The target was D-inositol-3-phosphate glycosyltransferase from Sulfuracidifex tepidarius.

Target sequence: MAEIYRASKVFLYTSKLEAFPLPPLEAMASGTAVVSTDNIGIREYGLHRYNCLLDTQHNEINLSRYTLELLNNEDFRLKLVRNGLSTVQKYSWNVIVENWMKMLEEITNDFNKNIRI

Starting minibinder: SKESLKARKKIIKQQRKGILEALRMANELLKEISSSGGSPELEKKARALIKEIEEGLKDQKAMEEAIDEKLAQ

Here is the predicted structure of the unmutated complex.
């Protein structure tokens, strides 16, 4: 189950199973630093220590430590915020459209298999 | 800042072109499936995809409207 925690400076996202999680991307768009569990979905746009902090060990203690790190290091937090804003501009809708194009291809392939002469 | 909002709006408009192309292709595919005497299962999949793309377009337009409101302030 995804849990969302929002402070004025840090957004915490604890979902373990997501194909493309929108809440962390929306937090980046709002200028909020992101701490999240590492999952395949967030790796589509998230890069540890570049635009977010990712907990690869799925350990709540690490999530708390990362949150404290960002609260105690303003320069590092603002660097992640700046990079997150750049990330939002590049990835969200392009990836969604690419997924739609893959679904179209699958339907087209199934249709072509069903065509009989 | 207003310059950041304007830049985000330009990106939204560029990305909309990809959404609209996906929608065009999905509608064309549904038309082909239906005219061939169609598989009801494939028609259902194509219609579901069209609905998903249309909801995405609606969401993107709502985001642009929110940006326009902030720019007017």
């Amino acid at each position: 189950m995804a849990e969302i925690y929002r402070a004025s400076k840090v957004f915490l996202y604890t979902s373990k199973l997501e194909a493309f999680p929108l809440p962390p991307l929306e937090a980046m768009a709002s200028g909020t630093a992101v701490v999240s569990t590492d999952n395949i979905g967030i790796r589509e746009y998230g890069l540890h220590r570049y635009n977010c902090l990712l907990d690869t060990q799925h350990n709540e203690i690490n999530l708390s430590r990362y949150t404290l790190e960002l609260l105690n290091n303003e320069d590092f937090r603002l660097k992640l915020v700046r990079n997150g804003l750049s990330t939002v501009q590049k990835y969200s809708w392009n990836v969604i459209v690419e997924n739609w194009m893959k679904m179209l291809e699958e339907i087209t392939n199934d249709f072509n298999k069903n065509i009989r002469i | 800042s207003k310059e950041s909002l304007k830049a985000r709006k330009k990106i939204i408009k560029q990305q909309r072109k990809g959404i609209l192309e996906a929608l065009r292709m999905a509608n064309e595919l549904l038309k082909e499936i239906s005219s061939s005497g169609g598989s009801p299962e494939l028609e259902k999949k194509a219609r579901a995809l069209i609905k998903e793309i249309e909801e995405g377009l609606k969401d993107q337009k709502a985001m642009e409207e929110a940006i326009d409101e902030k720019l007017a302030q």

All structures and binding effects described here were predicted by a model, and none is an experimental finding.

The first mutant, Ala22Lys, ranked lower than the starting design. The binder's Ala22, in helix 1, had only grazed the target's Trp100, Met101 and Leu104. With lysine there, the model could not place the binder reliably, so the long, charged side chain may have been hard to accommodate in this version of the interface. The start remained the working design.

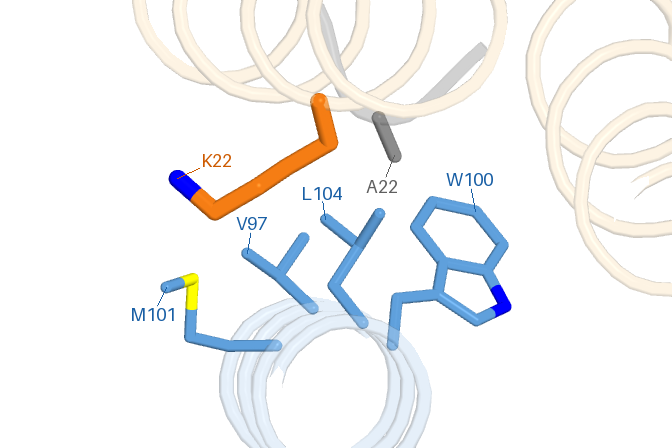
Ala22Lys beside the target's Val97, Trp100, Met101 and Leu104, with the old side chain gray, the new one orange and target residues blue. Only one of the repeated predictions is pictured each time, with dashes for its possible hydrogen bonds; the text goes by what most predictions agree on, which may be fewer bonds.

Ile19Val, Leu29Asn and Leu49Tyr together were predicted to be harmful. In helix 1, Ile19 had rested against the target's Trp93 and Trp100, and Leu29 against its Ile107. Leu49, in helix 2, had covered the target's Trp100, Met103 and Leu104. No dependable binding mode emerged. Shrinking one hydrophobic side chain, making another polar and enlarging a third could each have spoiled the fit.

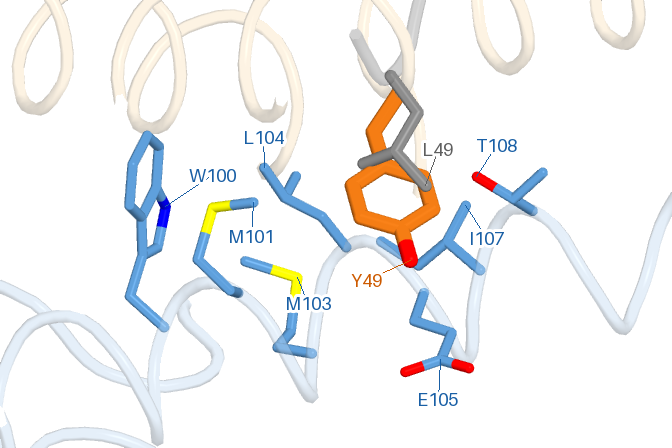
Leu49Tyr with the target's Trp100, Met103, Leu104 and Ile107.

Combining Leu29Ile, Ile33Arg and Glu52Gln made the binder less likely to bind, by the model. Ile33 had lain against the target's Phe111, while Glu52 had hydrogen-bonded to its Trp100. The mutant's placement was uncertain. Putting a charge on a hydrophobic contact at 33 was a plausible cause, although the replacements were not separated.

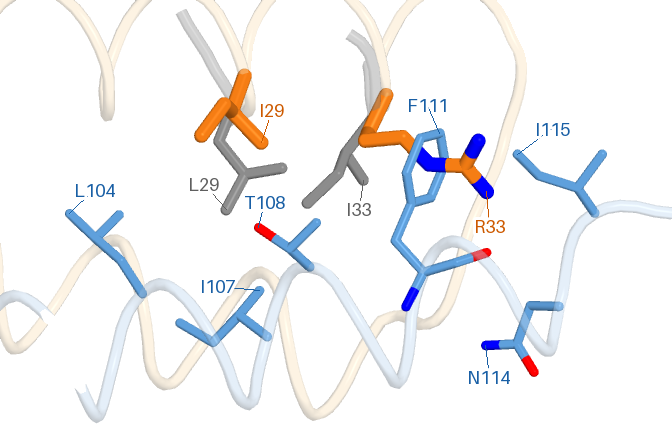
Leu29Ile and Ile33Arg overlaid on the earlier pose, near the target's Leu104, Ile107 and Phe111.

A lower ranking followed Glu32Val, Leu42Lys and Glu52Val. Glu32 had touched the target's Phe111, and Leu42 both its Asp110 and Phe111. Lysine offered a poorer hydrophobic surface than leucine, and valine at 52 could not hydrogen-bond to the target's Trp100. Either might have mattered, but the complex was too uncertain to tell.

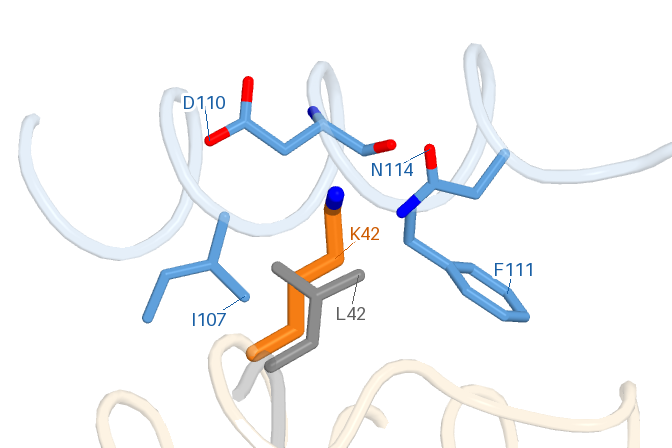
Leu42Lys overlaid on the earlier pose, near the target's Asp110 and Phe111.

Ile12Leu, alone, was predicted to be helpful and entered the working design. Neither side chain at this helix 1 position made a lasting contact with the target, so the contacts did not explain the gain. Leucine generally suits a helix better than isoleucine, which might have contributed.

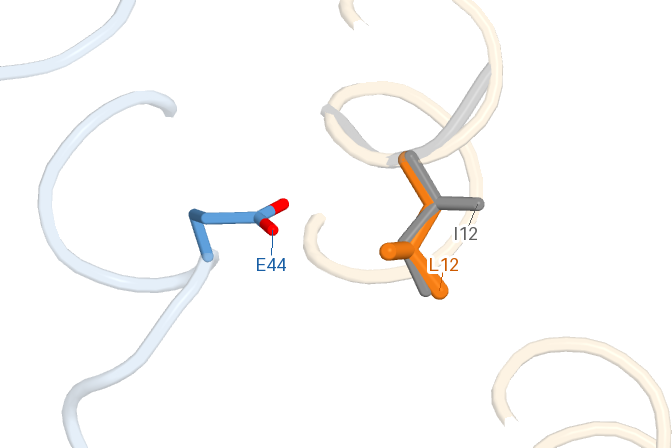
Ile12Leu and the target's Glu44, with the old binder overlaid on the new pose.

The mutant carrying Gln15Lys, Ile53Leu and Asp59Glu ranked far lower than the working design. Gln15 and Asp59 had met the target's Trp93 from opposite binder helices, and Ile53 had leaned on its Trp100. The model found no convincing arrangement afterwards. Two of the replacements were conservative, but contacts with both tryptophans were altered at once, perhaps exceeding what the fit allowed.

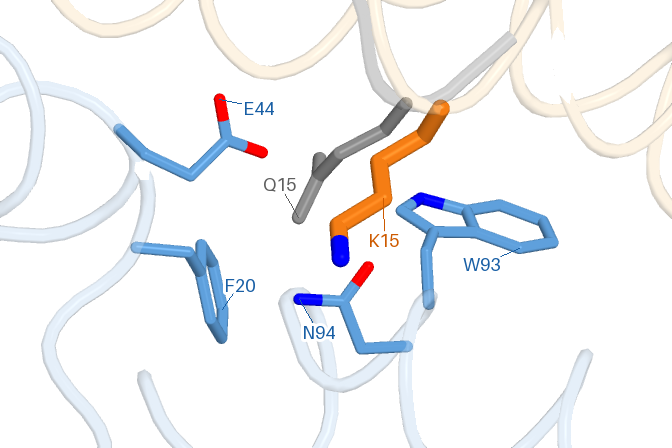
Gln15Lys overlaid on the earlier pose, near the target's Trp93 and Asn94.

Glu3His, Leu29Ile and Leu42Ile were predicted to be harmless, ranking about level, and were not carried forward. Position 3 stayed clear of the interface. Residue 29 moved from the target's Ile107 and Thr108 to its Leu104, while residue 42 kept the target's Asp110 and Phe111 and added Asn114. Elsewhere, the binder's Lys45 gained a salt bridge to Asp110 and its Leu49 reached Ile107, but its Glu32 left Phe111. Similarly sized aliphatic side chains appeared acceptable at 29 and 42.

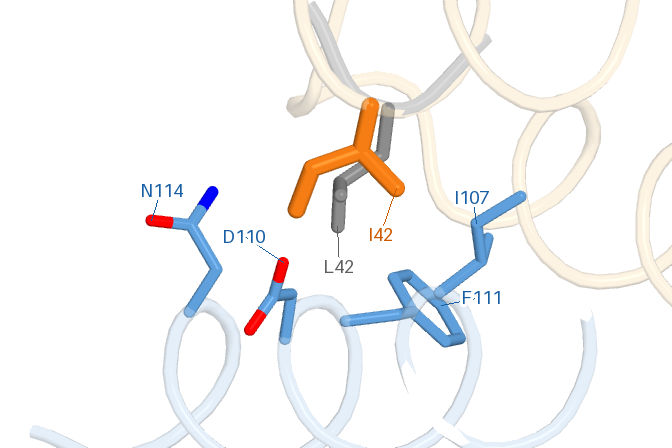
Leu42Ile by the target's Asp110, Phe111 and Asn114, with the old binder overlaid on the new pose.

With Ile11Lys and Leu49Phe, binding became much less likely, by the model, and no trustworthy complex formed. Ile11 had made no regular target contact, whereas Leu49 had sat among the target's Trp100, Met103 and Leu104. This was another setback involving an aromatic ring at 49, suggesting limited room there, though an indirect effect from position 11 remained possible.

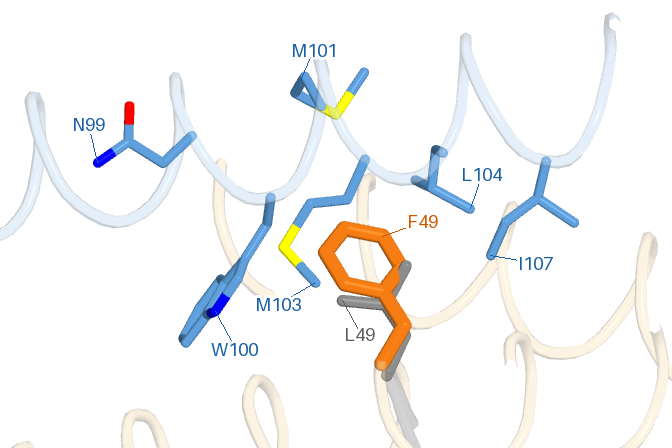
Leu49Phe overlaid on the earlier pose, among the target's Trp100, Met103, Leu104 and Ile107.

Ile33Ser, Leu42Met and Ile53Pro were predicted to be very harmful as a set. Ile33 and Leu42 had both contacted the target's Phe111, and Ile53 its Trp100. The binder no longer had a well-defined position. Serine removed hydrophobic surface, and proline, which lacks a backbone NH, probably disrupted helix 2.

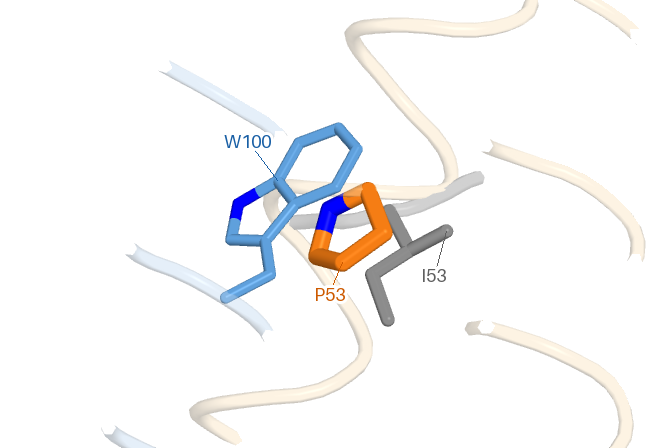
Ile53Pro overlaid on the earlier pose, beside the target's Trp100.

The pair Arg8Ile and Lys45Ile also ranked far lower. Arg8 had had no persistent partner on the target, and Lys45 had lain along its Ile107. The model was unsure where this mutant belonged. Both replacements traded a flexible, positive side chain for a branched hydrophobic one, but the old contacts offered no clear explanation.

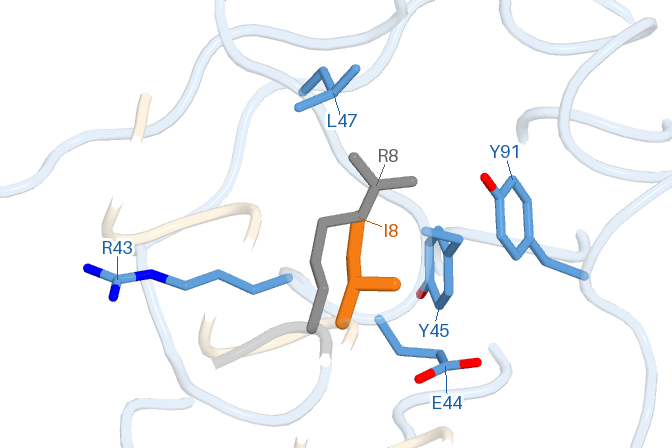
Arg8Ile overlaid on the earlier pose, near the target's Arg43, Glu44 and Tyr45.

Glu52Ser with Asp59Met ranked higher and became the working design. By this stage, Glu52 had only brushed the target's Trp100 and Met103. Ser52 hydrogen-bonded to Trp100 and to the backbone of the target's Phe20, and also nestled against that residue. Met59 kept aspartate's contact with the target's Trp93 and added its Leu22 and Glu26.

The binder shifted, bringing helix 2 against a target loop: its Lys44 met Leu17, its Ala48 met Ala19, and its Lys51 formed a salt bridge with Glu18. A small hydroxyl side chain probably allowed this closer approach, while methionine supplied nonpolar surface and removed a negative charge near the target's Glu26. The credit belonged to the pair.

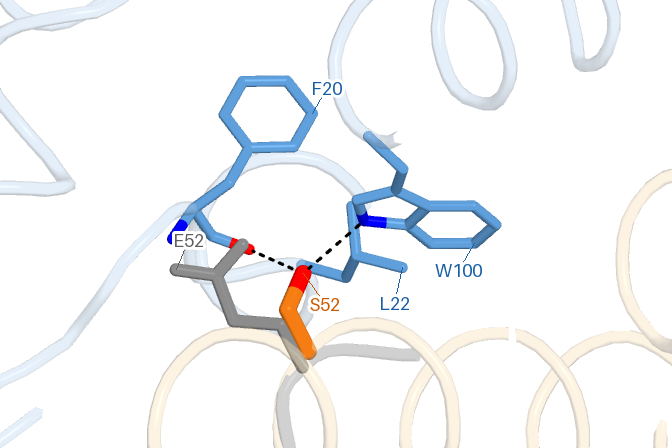
Glu52Ser with the target's Phe20, Leu22 and Trp100, the old binder overlaid on the new pose.

Ala46Lys, Met59Glu and Gln60Ile left the binder far less likely to bind, by the model. Ala46 had just reached the target's Ile107, Gln60 had touched its Trp93, and Met59 had spanned its Leu22, Glu26 and Trp93. No reliable placement remained. Glutamate at 59 may have been repelled by the target's Glu26, though crowding at 46 or the change at 60 could also have contributed.

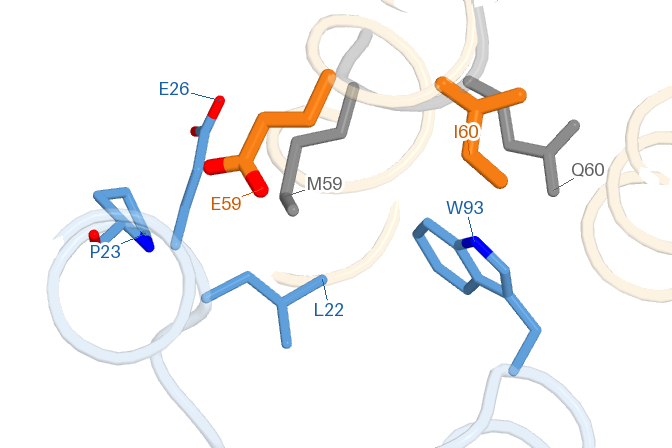
Met59Glu and Gln60Ile overlaid on the earlier pose, near the target's Leu22, Glu26 and Trp93.

The ranking fell sharply for Ile33Tyr, Lys44Arg and Glu55Arg. Tyr33 kept the target's Phe111 and added contact with its Ile107, including a backbone hydrogen bond. However, Arg44 lost the target's Leu17. Glu55 had sat unfavorably close to the target's Glu18, but had hydrogen-bonded to the backbone of its Leu22 and touched both Leu22 and Pro23. Arg55 retained only Pro23.

The binder's Leu42 gained Asn114, but its Ala48, Ser52 and Met59 lost their nonpolar contacts with Ala19, Phe20 and Leu22, respectively. Loosening along this stretch of the target seemed to outweigh the gains.

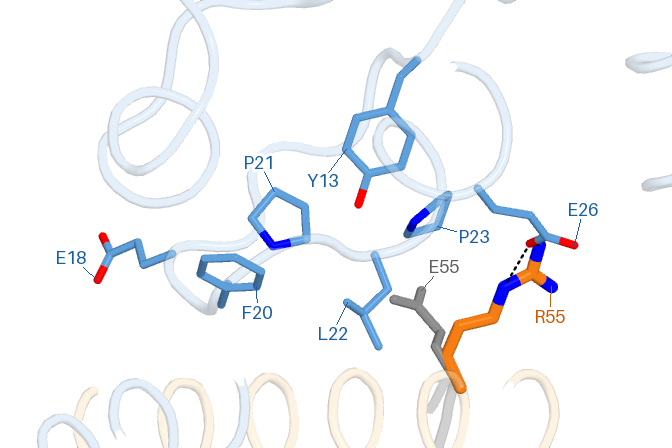
Glu55Arg with the target's Glu18, Leu22 and Pro23.

Ala22Lys, Lys45Arg and Glu55Gln were together predicted to be helpful, and all three joined the working design. Lys22 lay against the target's Val97 and Met101, presumably using its hydrocarbon stem. Arg45 kept the target's Ile107 and added a salt bridge to its Asp110. Gln55 preserved glutamate's contacts with the target's Leu22 and Pro23, removed the like-charge pairing with its Glu18 and hydrogen-bonded to its Tyr13. The binder's Lys51 also gained a hydrogen bond to the target's Ser15.

Ala22Lys had ranked lower on its own in the starting design. The shifted binder may now have had room for it, or the accompanying replacements may have offset its cost.

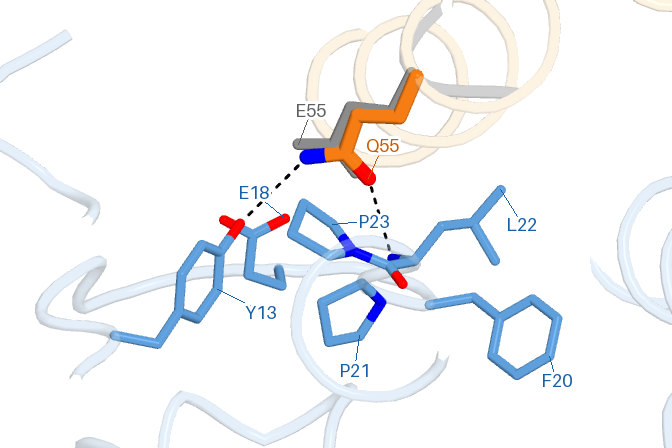
Glu55Gln with the target's Tyr13, Glu18, Leu22 and Pro23.

Binding was more likely, by the model, with Gln15Asp, Gln60Asn and Met63Gln, which were all kept. The shorter Asp15 and Asn60 both stayed in contact with the target's Trp93. Met63 had scarcely reached that tryptophan, whereas Gln63 rested against it and formed a hydrogen bond. The binder's Met59 lost the target's Leu22. The added bond was a reasonable explanation for the gain, although no mutant isolated it.

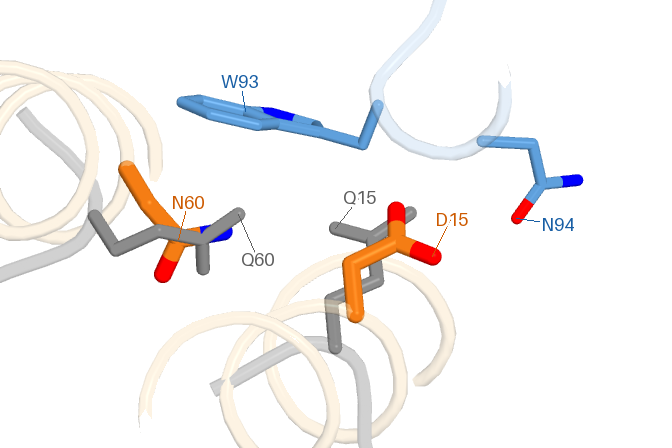
Gln15Asp and Gln60Asn near the target's Trp93 and Asn94.

The combination of Glu32Asp, Lys44Arg and Leu49Asp was predicted to be very harmful. Glu32 had contacted the target's Phe111, Lys44 its Leu17, and Leu49 its Trp100, Met103, Leu104 and Ile107. The model could not settle on a complex. Burying aspartate in that hydrophobic patch was the likeliest problem, though Arg44 had also appeared in an earlier large drop.

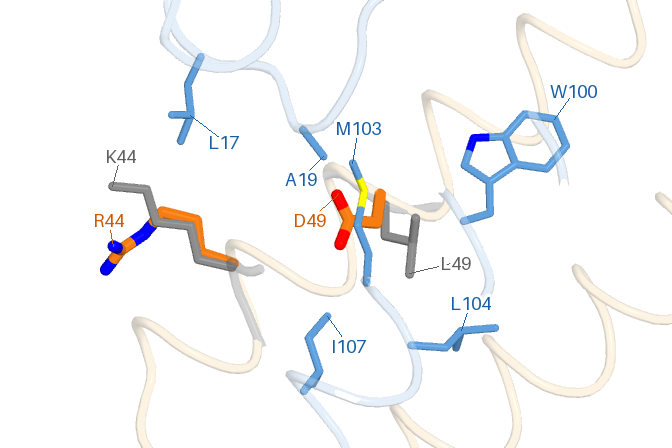
Leu49Asp and Lys44Arg overlaid on the earlier pose, with the target's Leu17, Trp100, Met103, Leu104 and Ile107.

The single replacement Leu29Phe ranked far lower. Leu29 had fitted against the target's Ile107, and with phenylalanine the binder's position became uncertain. Since isoleucine had been tolerated here in one combination, the ring's size and shape were probably at fault. Being hydrophobic was not enough.

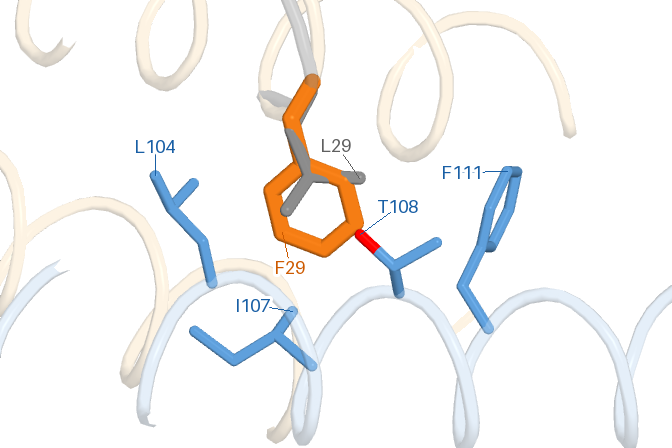
Leu29Phe overlaid on the earlier pose, near the target's Leu104, Ile107, Thr108 and Phe111.

Ala26Val with Arg45Asn was much less likely to bind, by the model. Val26 made fuller contact with the target's Leu104 than alanine had, but the binder's Lys22 lost Trp100 and its Met25 lost Met101, as though the extra bulk had nudged helix 1 away. Asn45 still touched the target's Ile107 but could not keep the salt bridge to its Asp110. Either change could have driven the drop.

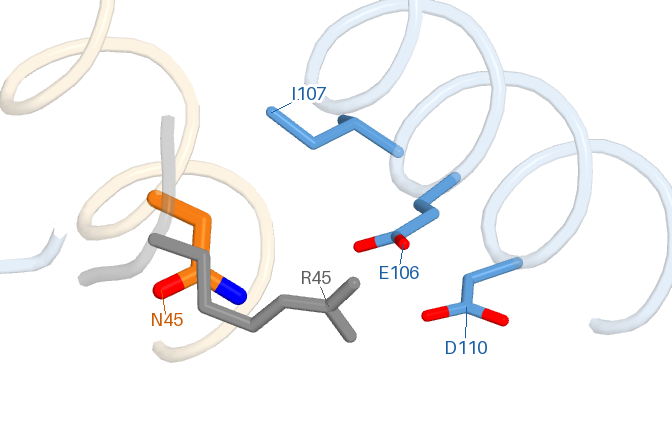
Arg45Asn with the target's Glu106, Ile107 and Asp110.

The best design overall carried Ile12Leu, Gln15Asp, Ala22Lys, Lys45Arg, Glu52Ser, Glu55Gln, Asp59Met, Gln60Asn and Met63Gln. It ranked far higher than the start, with a confidently predicted interface.

Final minibinder: SKESLKARKKILKQDRKGILEKLRMANELLKEISSSGGSPELEKRARALIKSIEQGLKMNKAQEEAIDEKLAQ

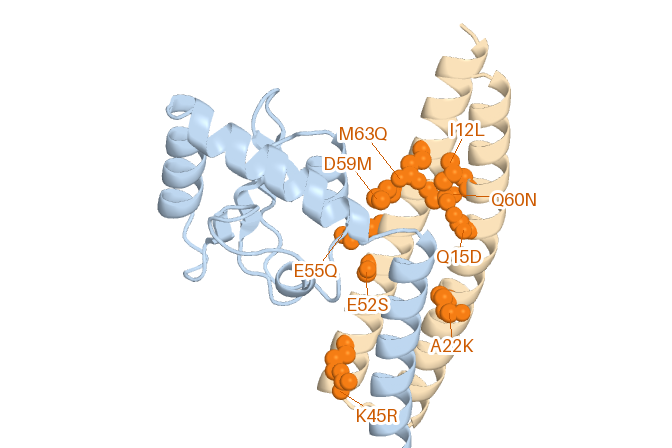
The final complex, with the target pale blue, the binder pale orange and side chains that differ from the start as orange spheres.

The predictions favored a close-fitting aliphatic core along the target helix running from Trp93 to Phe111. On the binder, that meant Ile19 and Ile53 against Trp100, Met25 against Met101 and Leu104, Leu49 in the patch from Trp100 to Ile107, Leu29 against Ile107, and Ile33 and Leu42 against Phe111.

Around that core, they favored small, hydrogen-bonding Ser52 by the target's Phe20, neutral Gln55 by its Tyr13 and Leu22, and positive Lys51 and Arg45 opposite its Glu18 and Asp110. The target's Trp93 was best served by nonpolar Met59 together with polar Asp15, Asn60 and Gln63.

The clearest thing to avoid was an aromatic ring at binder position 29. With less certainty, because they came in combinations, the predictions also disfavored rings or charge at 49, polar side chains at 33, proline at 53, glutamate at 59, arginine at 44 or 55, extra bulk at 26 and loss of the positive charge at 45.